Researcher: The surface to cover is a patch of mostly helices and loops, greasy in places and dotted with acidic residues. It belongs to Cas2 from Chromobacterium, a protein that helps CRISPR systems acquire new spacers. The binder is an 88-residue minibinder.

Target sequence: MNKLLITYDLVAPDTNSEEVNFVIKSLGSWAHIQESVWFVRSQLNYIEARDSIKLVMHPRDRIFVAEITNAAWSTLSDEVTEFMLNQWGAP

Starting binder sequence: SVQLSIEELRRLVEKLAEEKGVRAGLAARIVIQALELMQSKGQSQQQQQELREAIAELLGLFSPDSPPSRADFRKALRRLAKVMIKMQ

Modelled complex:
Amino acid sequence: MNKLLITYDLVAPDTNSEEVNFVIKSLGSWAHIQESVWFVRSQLNYIEARDSIKLVMHPRDRIFVAEITNAAWSTLSDEVTEFMLNQWGAP
Amino acid sequence: SVQLSIEELRRLVEKLAEEKGVRAGLAARIVIQALELMQSKGQSQQQQQELREAIAELLGLFSPDSPPSRADFRKALRRLAKVMIKMQ
């Protein structure tokens, strides 16, 4: 499974972050890293994930999806930290 | 109108999951999650009925001849998402 970092910037006034977040969460197991930043463990690659999320975005909204190998962070909850640490050795 | 059973809906979504295309793939993924939510404890009959209708609307957009328009797909997906969010 792929380790995806997903970030977005909703600039269009009619795009609802709740709907965007809903689609992101549907792509696999997830952690909410920052307000518009998500980690998702998914069967989808970065292209498929981007295309899925874009279905609920306005053309002016911005999205960035990367497959990552590892990550480092500070100031996240114990639950998010535990989740993230478990992802680096999983198949 | 005719309401499909959970088993009939599951069979339809399994066929949809085999289709290529971003809309079909996302629809199938979300409908599978919606069916799991429908079967969980604590859901009212009204919530279950709303979920069935939203699922049927989304699945009804897919035809062997053509994919749904982006606008129709987004509208149906938004309806399904709103129902699922309220049930969680």

Which residues matter at the outset?

Modeller: Two binder helices do the work. On helix 2, V22, R23, L26, R29, I30 and Q33 run along the target's F22, V23, S26, L27, L55 and the D51/S52 pair. On helix 4, R70, F73 and R74 sit by the target's K54 to V56, R78 pairs with its E19, and A81, M84 and I85 gather around its F22. Structures and binding effects alike are computed by a model that predicts and scores the interface; nothing here is measured.

Researcher: Take the first mutant, F73→W with L77→A, both on helix 4. F73 packs against the target's L55, and L77 lightly touches its V23 and V56.

Modeller: The pair is predicted to be strongly harmful, so the parent sequence stays. W73 still packs against L55, but A77 reaches nothing, and R74 loses its hydrogen bond to the backbone of V56. Alanine's small side chain probably leaves a gap, though the two mutations aren't separated.

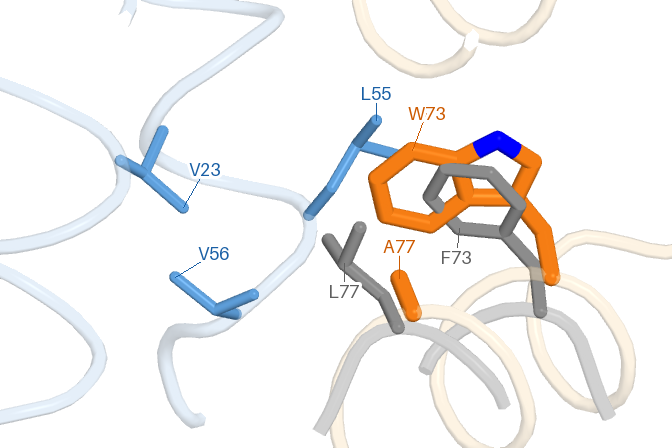
F73→W and L77→A on the binder, with the old side chains in gray, the new ones in orange and the target's V23, L55 and V56 in blue. In every panel, a dashed line is a polar contact in that particular model; the discussion ignores those that don't recur across predictions.

Researcher: What about R23→E, Q33→V and I85→V together? Q33 hydrogen-bonds to the backbone of the target's S26, and I85 packs on its E18 and F22.

Modeller: That triple is predicted to be harmful and is dropped. E23 keeps R23's contact with L55, while V33 and V85 lose all steady contact with the target. Valine cannot replace glutamine's hydrogen bond, which may be part of the cost.

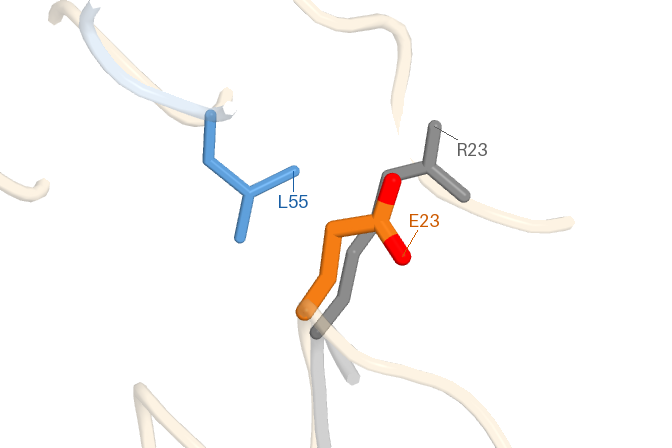
R23→E on the binder, beside the target's L55.

Researcher: Now three helix 4 mutations: R78→K, A81→V and K82→R. R78 has a salt bridge with the target's E19, A81 packs on F22, and K82 touches nothing steadily.

Modeller: This mutant is predicted to be helpful, and all three mutations enter the parent sequence. K78 keeps the salt bridge, V81 packs on both E19 and F22, and R82 adds a second salt bridge with E19. Extra positive charge beside an acidic residue plausibly helps. It isn't all gain, since Q33 loses its hydrogen bond to S26.

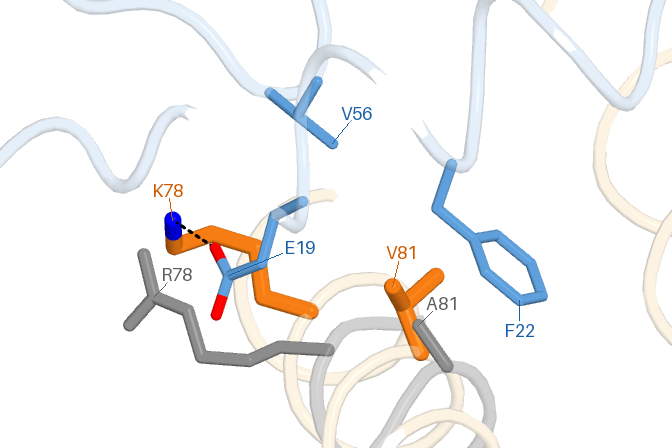
R78→K and A81→V on the binder, with the target's E19, F22 and V56.

Researcher: On helix 2, consider R23→V with R29→S. In the parent sequence R23 packs on the target's L55 and R29 on its L44.

Modeller: Together they are predicted to be harmful, and the parent sequence is kept. V23 still packs on L55, but S29 has only a light touch on S26. Serine is much shorter than arginine, so lost reach is a likely reason. A new contact between V22 and the target's E48 doesn't make up for it.

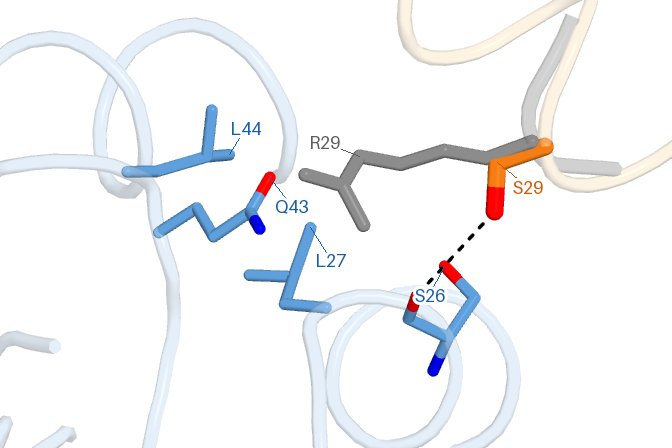
R29→S on the binder, near the target's S26, L27, Q43 and L44.

Researcher: And I30→Q on helix 2 with I85→T on helix 4? I30 lightly touches the target's F22, V23 and S26, while I85 packs on E18, E19 and F22.

Modeller: A strongly harmful effect is predicted, so neither is carried forward. Q30 does gain packing on F22 and a hydrogen bond with S26. T85, however, keeps only E18, and K78 loses its salt bridge with E19. Threonine is smaller and more polar than isoleucine, which probably suits the greasy F22 less well.

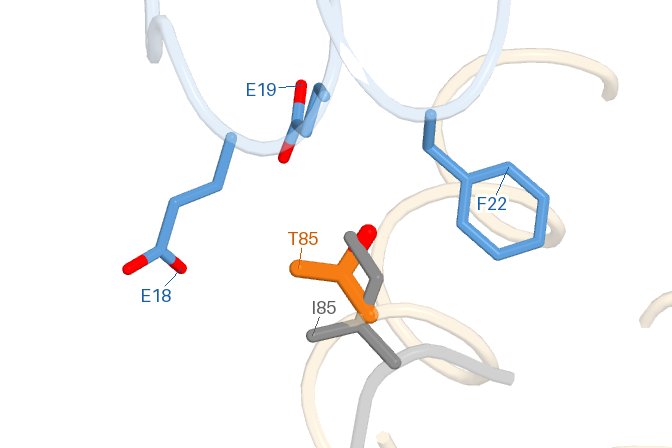
I85→T on the binder, with the target's E18, E19 and F22.

Researcher: Suppose I30 becomes glycine while K78, the partner of the target's E19, becomes tyrosine: I30→G and K78→Y.

Modeller: The computed result is strongly harmful, and the parent sequence stands. The model doesn't place either new residue reliably, so there are no new contacts to interpret. Still, glycine offers no side chain to cover the target, and tyrosine lacks the positive charge that lysine brings to E19.

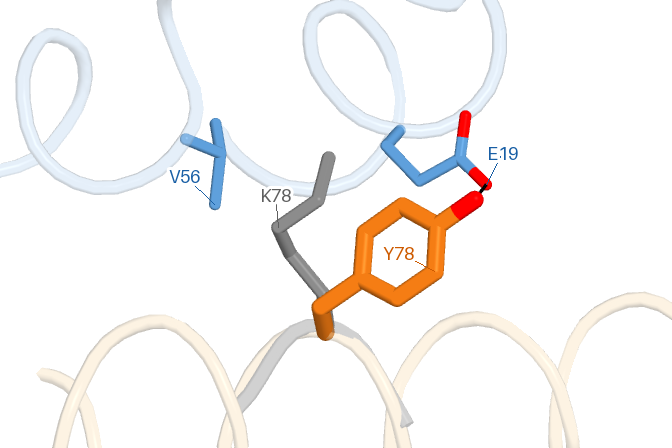
K78→Y on the binder, near the target's E19 and V56.

Researcher: What does an aromatic residue do at 33? The mutant is Q33→Y with I85→T, where Q33 makes light contact with the target's F22 and S26.

Modeller: It is predicted to be strongly harmful and is set aside. Y33 gains firm packing on F22, yet T85 is left with faint contacts to E18 and F22, and E19 is lost. The smaller threonine may cost more than the tyrosine returns, but this pair cannot prove it.

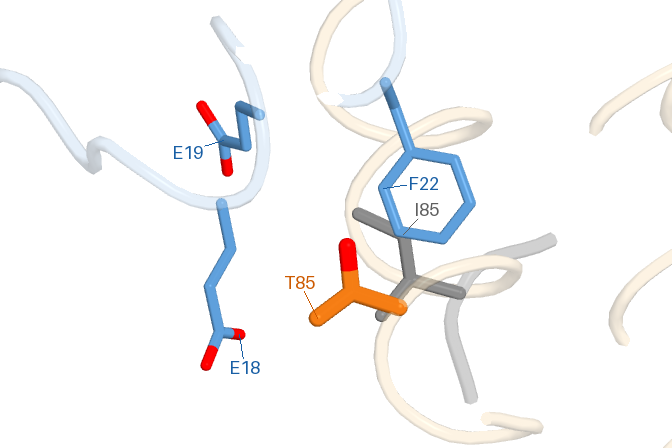
I85→T on the binder, in the Q33→Y, I85→T mutant, with the target's E18, E19 and F22.

Researcher: Next, R74→W and V81→T on helix 4. R74 packs on the target's L55 and hydrogen-bonds to the backbone of L55 and M57; V81 packs on E19 and F22.

Modeller: Strong harm is predicted, and the parent sequence is unchanged. The new side chains have no dependable modelled position, so the contacts cannot explain the drop directly. One plausible factor is that tryptophan is bulky and uncharged, a poor stand-in for arginine's several hydrogen bonds.

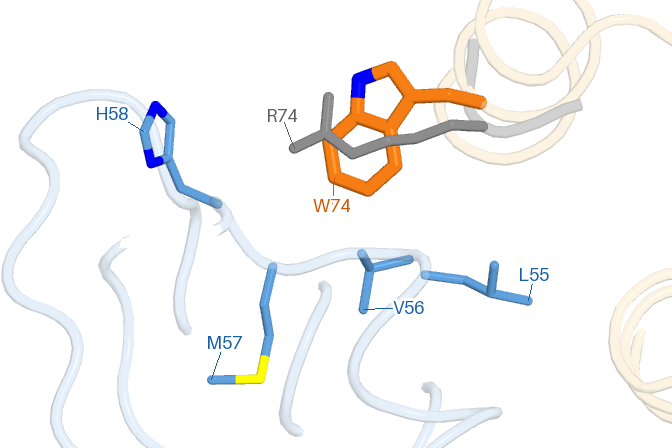
R74→W on the binder, near the target's L55, V56, M57 and H58.

Researcher: Then there is I30→T, Q33→R and R82→P, which touches both helices.

Modeller: The three are predicted to be strongly harmful together, so none is kept. T30 retains only a slight touch on the target's F22, R33 reaches nothing steadily, and P82 still packs on E19 but without a salt bridge, as proline carries no charge. R29 gains a hydrogen bond to the backbone of S26, which evidently isn't enough. The blame can't be divided.

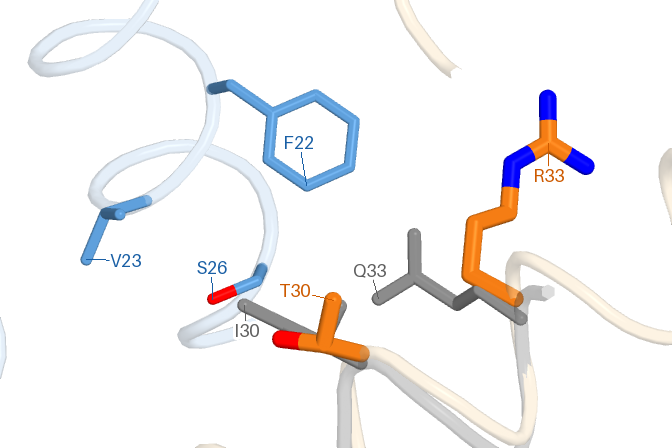
I30→T and Q33→R on the binder, with the target's F22, V23 and S26.

Researcher: How about R23→Q, R29→Y and L77→Q? L77 sits on helix 4, lightly touching the target's L55 and V56.

Modeller: That mutant, too, is predicted to be strongly harmful, and the parent sequence remains. All three replacements are modelled too uncertainly for their contacts to be read. A polar glutamine in place of leucine beside L55 and V56 is one possible weakness, no more than that.

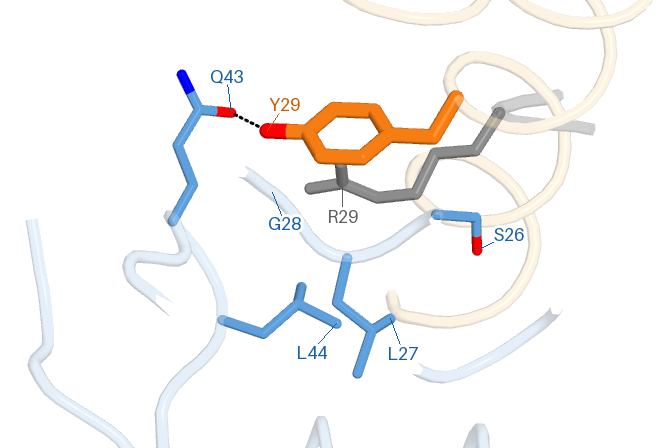
R29→Y on the binder, near the target's S26, L27, G28, Q43 and L44.

Researcher: G25 on helix 2 makes no steady contact, and M84 on helix 4 packs on the target's F22. What happens with G25→F and M84→I?

Modeller: The pair is predicted to be helpful, and both join the parent sequence. F25 packs on L27, Q43 and L44 of the target, where glycine had nothing to offer, and I84 keeps the contact with F22. V22 shifts from D51 and S52 to L44 and E48, and K78 loses its salt bridge with E19. New greasy surface at 25 is the likeliest benefit.

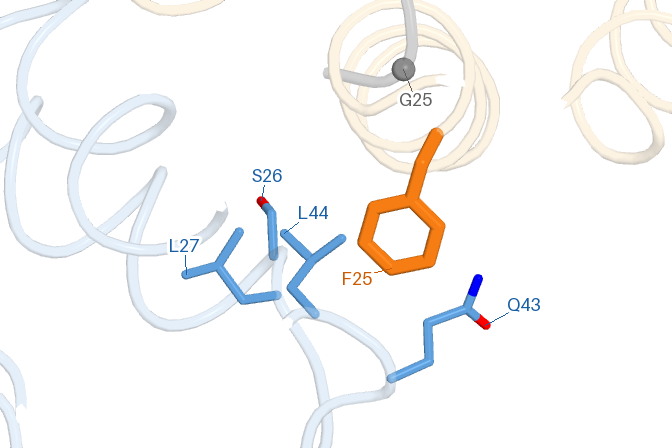
G25→F on the binder, with the target's S26, L27, Q43 and L44.

Researcher: With F25 and I84 in place, try L26→Q and R29→K. L26 packs on the target's S52, and R29 both packs on S26 and hydrogen-bonds to its backbone.

Modeller: They are predicted to be strongly harmful, so the parent sequence holds. Q26 moves its contact to L55, and K29 barely reaches S26, without the hydrogen bond. V22 loses L44 and E48, and F25 loses L27. R74 gains a salt bridge with the target's D14, so charge alone doesn't rescue the mutant. Swapping a greasy leucine for a polar residue may contribute.

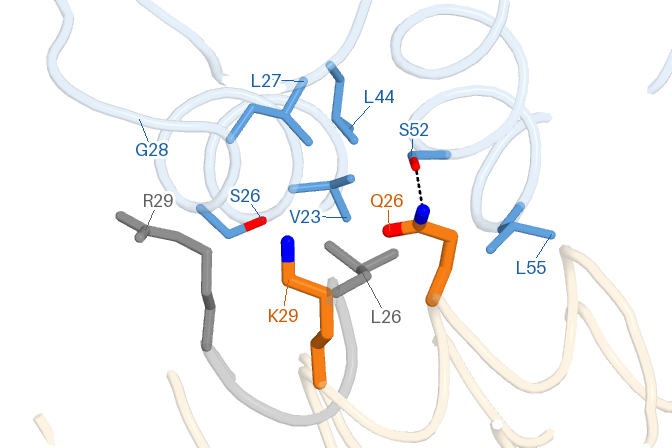
L26→Q and R29→K on the binder, with the target's V23, S26, L27, G28, L44, S52 and L55.

Researcher: Consider V22→K, F25→P and D72→E. V22 packs on the target's L44 and E48, and D72 has no steady contact.

Modeller: The prediction is strongly harmful; nothing is carried over. K22 gains a salt bridge with E48 but gives up L44. P25 loses every contact F25 had, and E72 is as idle as D72. R29 also loses its hydrogen bond to S26. The loss of a large aromatic side chain at 25 probably outweighs the new charge pair.

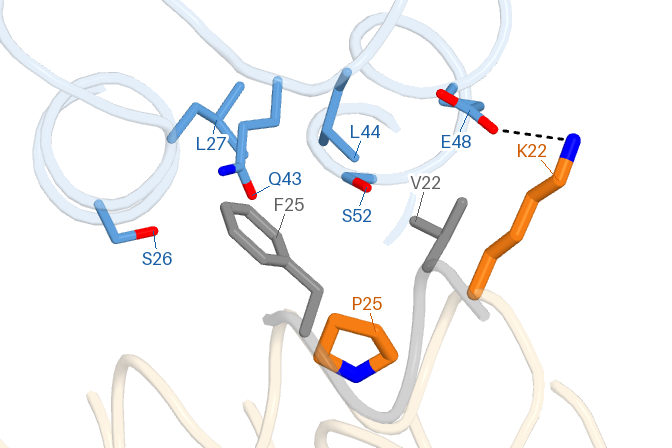
V22→K and F25→P on the binder, with the target's S26, L27, Q43, L44, E48 and S52.

Researcher: On helix 4, what do K78→R and I84→K do?

Modeller: In combination they are predicted to be strongly harmful, and the parent sequence stays. R78 looks good on paper, with a salt bridge to the target's E19 and packing on V56. K84 still packs on F22, but a charged side chain is likely a poorer match for that greasy ring. Q33 also loses F22, and R74 loses its hydrogen bond to the backbone of K54.

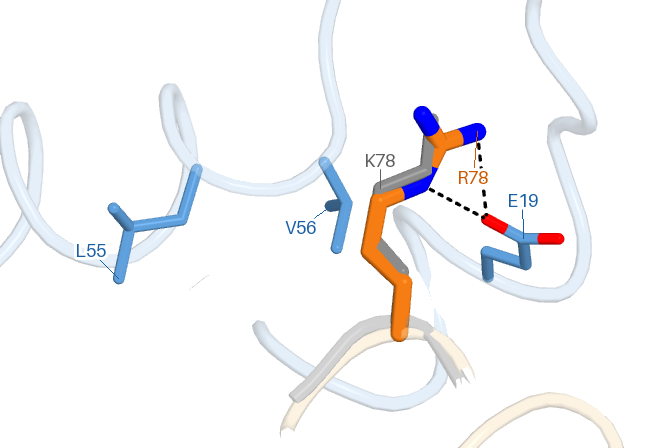
K78→R on the binder, with the target's E19, L55 and V56.

Researcher: Does a larger aromatic suit position 25? The mutant is F25→W with R29→L.

Modeller: This one is predicted to be strongly harmful and goes no further. W25 keeps only L44, losing the target's L27 and Q43, while L29 barely touches S26 and cannot make arginine's hydrogen bond. K78 regains its salt bridge with E19, without rescuing the mutant. Either mutation could be responsible.

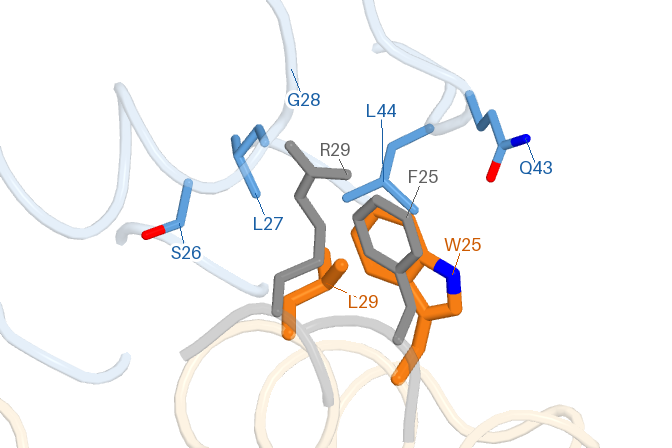
F25→W and R29→L on the binder, with the target's S26, L27, G28, Q43 and L44.

Researcher: Now L26→S, R74→I and Q88→F. Q88, in the loop at the binder's end, lightly touches the target's F22.

Modeller: The trio is predicted to be strongly harmful, leaving the parent sequence as it was. S26 swaps packing on the target's S52 for a hydrogen bond with it. I74 barely touches L55 and loses the hydrogen bonds to the backbone of K54, L55 and M57, which a purely greasy side chain cannot make. F88 finds no steady contact.

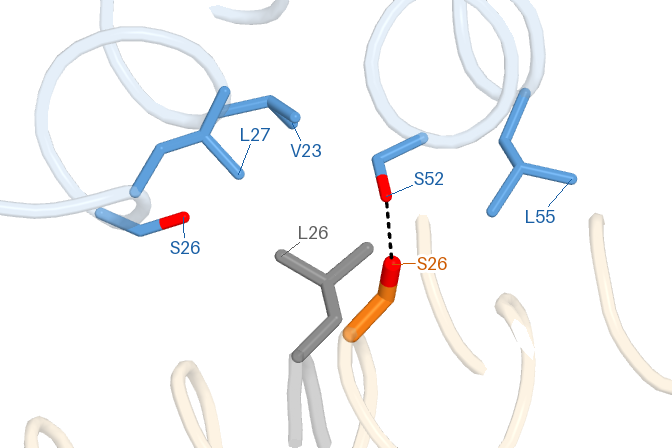
L26→S on the binder, with the target's V23, S26, L27, S52 and L55.

Researcher: What if K78→R comes with R82→L, removing the arginine that pairs with the target's E19?

Modeller: The change is predicted to be harmless, with no real difference either way, so the parent sequence is retained. R78 takes up a salt bridge with E19 and packs on V56, while L82 still packs on E19 but loses its own salt bridge. One positive partner for E19 appears to stand in for the other.

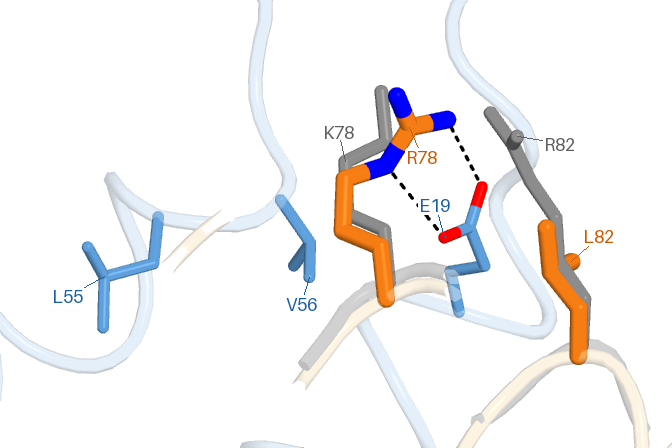
K78→R and R82→L on the binder, with the target's E19, L55 and V56.

Researcher: Back on helix 2, V22→F and R23→M. R23 makes no steady contact in this parent sequence.

Modeller: Together they are predicted to be helpful, and both are carried forward. F22 holds V22's contacts with the target's L44 and E48 and adds D51 and S52. M23 remains without contact, and R70 gains a salt bridge with D51. The larger side chain at 22 is the probable source of the gain, though M23 is not tested apart.

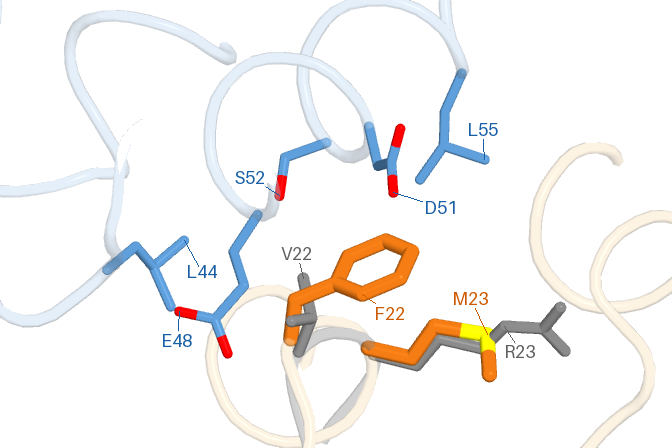
V22→F and R23→M on the binder, with the target's L44, E48, D51, S52 and L55.

Researcher: And F25→M, I30→L and R70→M, made on that new parent sequence?

Modeller: A strongly harmful effect is predicted, and the parent sequence is kept. M25 holds only L44, L30 keeps the target's F22 but loses S26, and M70 has no charge to pair with D51. The binder's own F22, L26 and R29 each lose a contact as well. The damage is spread too widely to pin on one mutation.

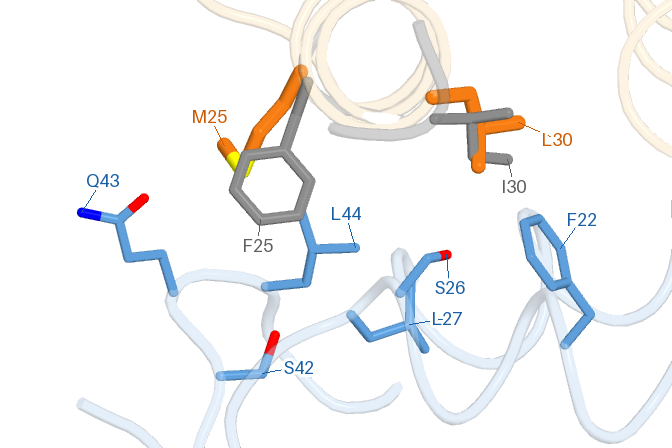
F25→M and I30→L on the binder, with the target's F22, S26, L27, S42, Q43 and L44.

Researcher: Which design is the overall best?

Modeller: It is the parent sequence with V22→F, R23→M, G25→F, R78→K, A81→V, K82→R and M84→I, predicted to bind far better than the start.

Best binder sequence: SVQLSIEELRRLVEKLAEEKGFMAFLAARIVIQALELMQSKGQSQQQQQELREAIAELLGLFSPDSPPSRADFRKALKRLVRVIIKMQ

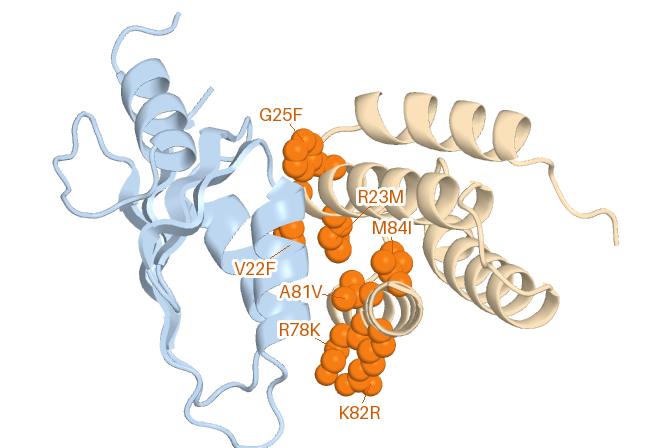
The whole final complex, with the target in pale blue, the binder in pale orange and the side chains that differ from the start as orange spheres.

Researcher: So what does this surface want from a binder?

Modeller: On helix 2, the predictions favor phenylalanine at 22 and 25, facing the target's L44 and its neighbours. At 25, proline, tryptophan and methionine all appear in harmful mutants, always alongside other mutations. Leucine at 26, arginine at 29, isoleucine at 30 and glutamine at 33 are best left alone, since every mutant changing them scores worse, though none is tested singly. Position 23 looks less demanding, as methionine there makes no contact in the best design.

On helix 4, the target's F22 favors greasy side chains: valine at 81, isoleucine at 84 and 85. Threonine at 81 or 85 and lysine at 84 occur only in harmful mutants. The lysine is the clearest suspect, because its partner, K78→R, is harmless alongside R82→L. E19 wants a positive partner, and 78 or 82 can apparently supply it. Arginine at 74 is worth keeping for its hydrogen bonds to the target's backbone, arginine at 70 for D51, and leucine at 77 for L55, again with the doubt that comes from grouped mutations.

The predictions advise against trading greasy contacts for polar ones, shortening the side chains that reach the target, or counting on one new salt bridge or hydrogen bond to repay lost packing.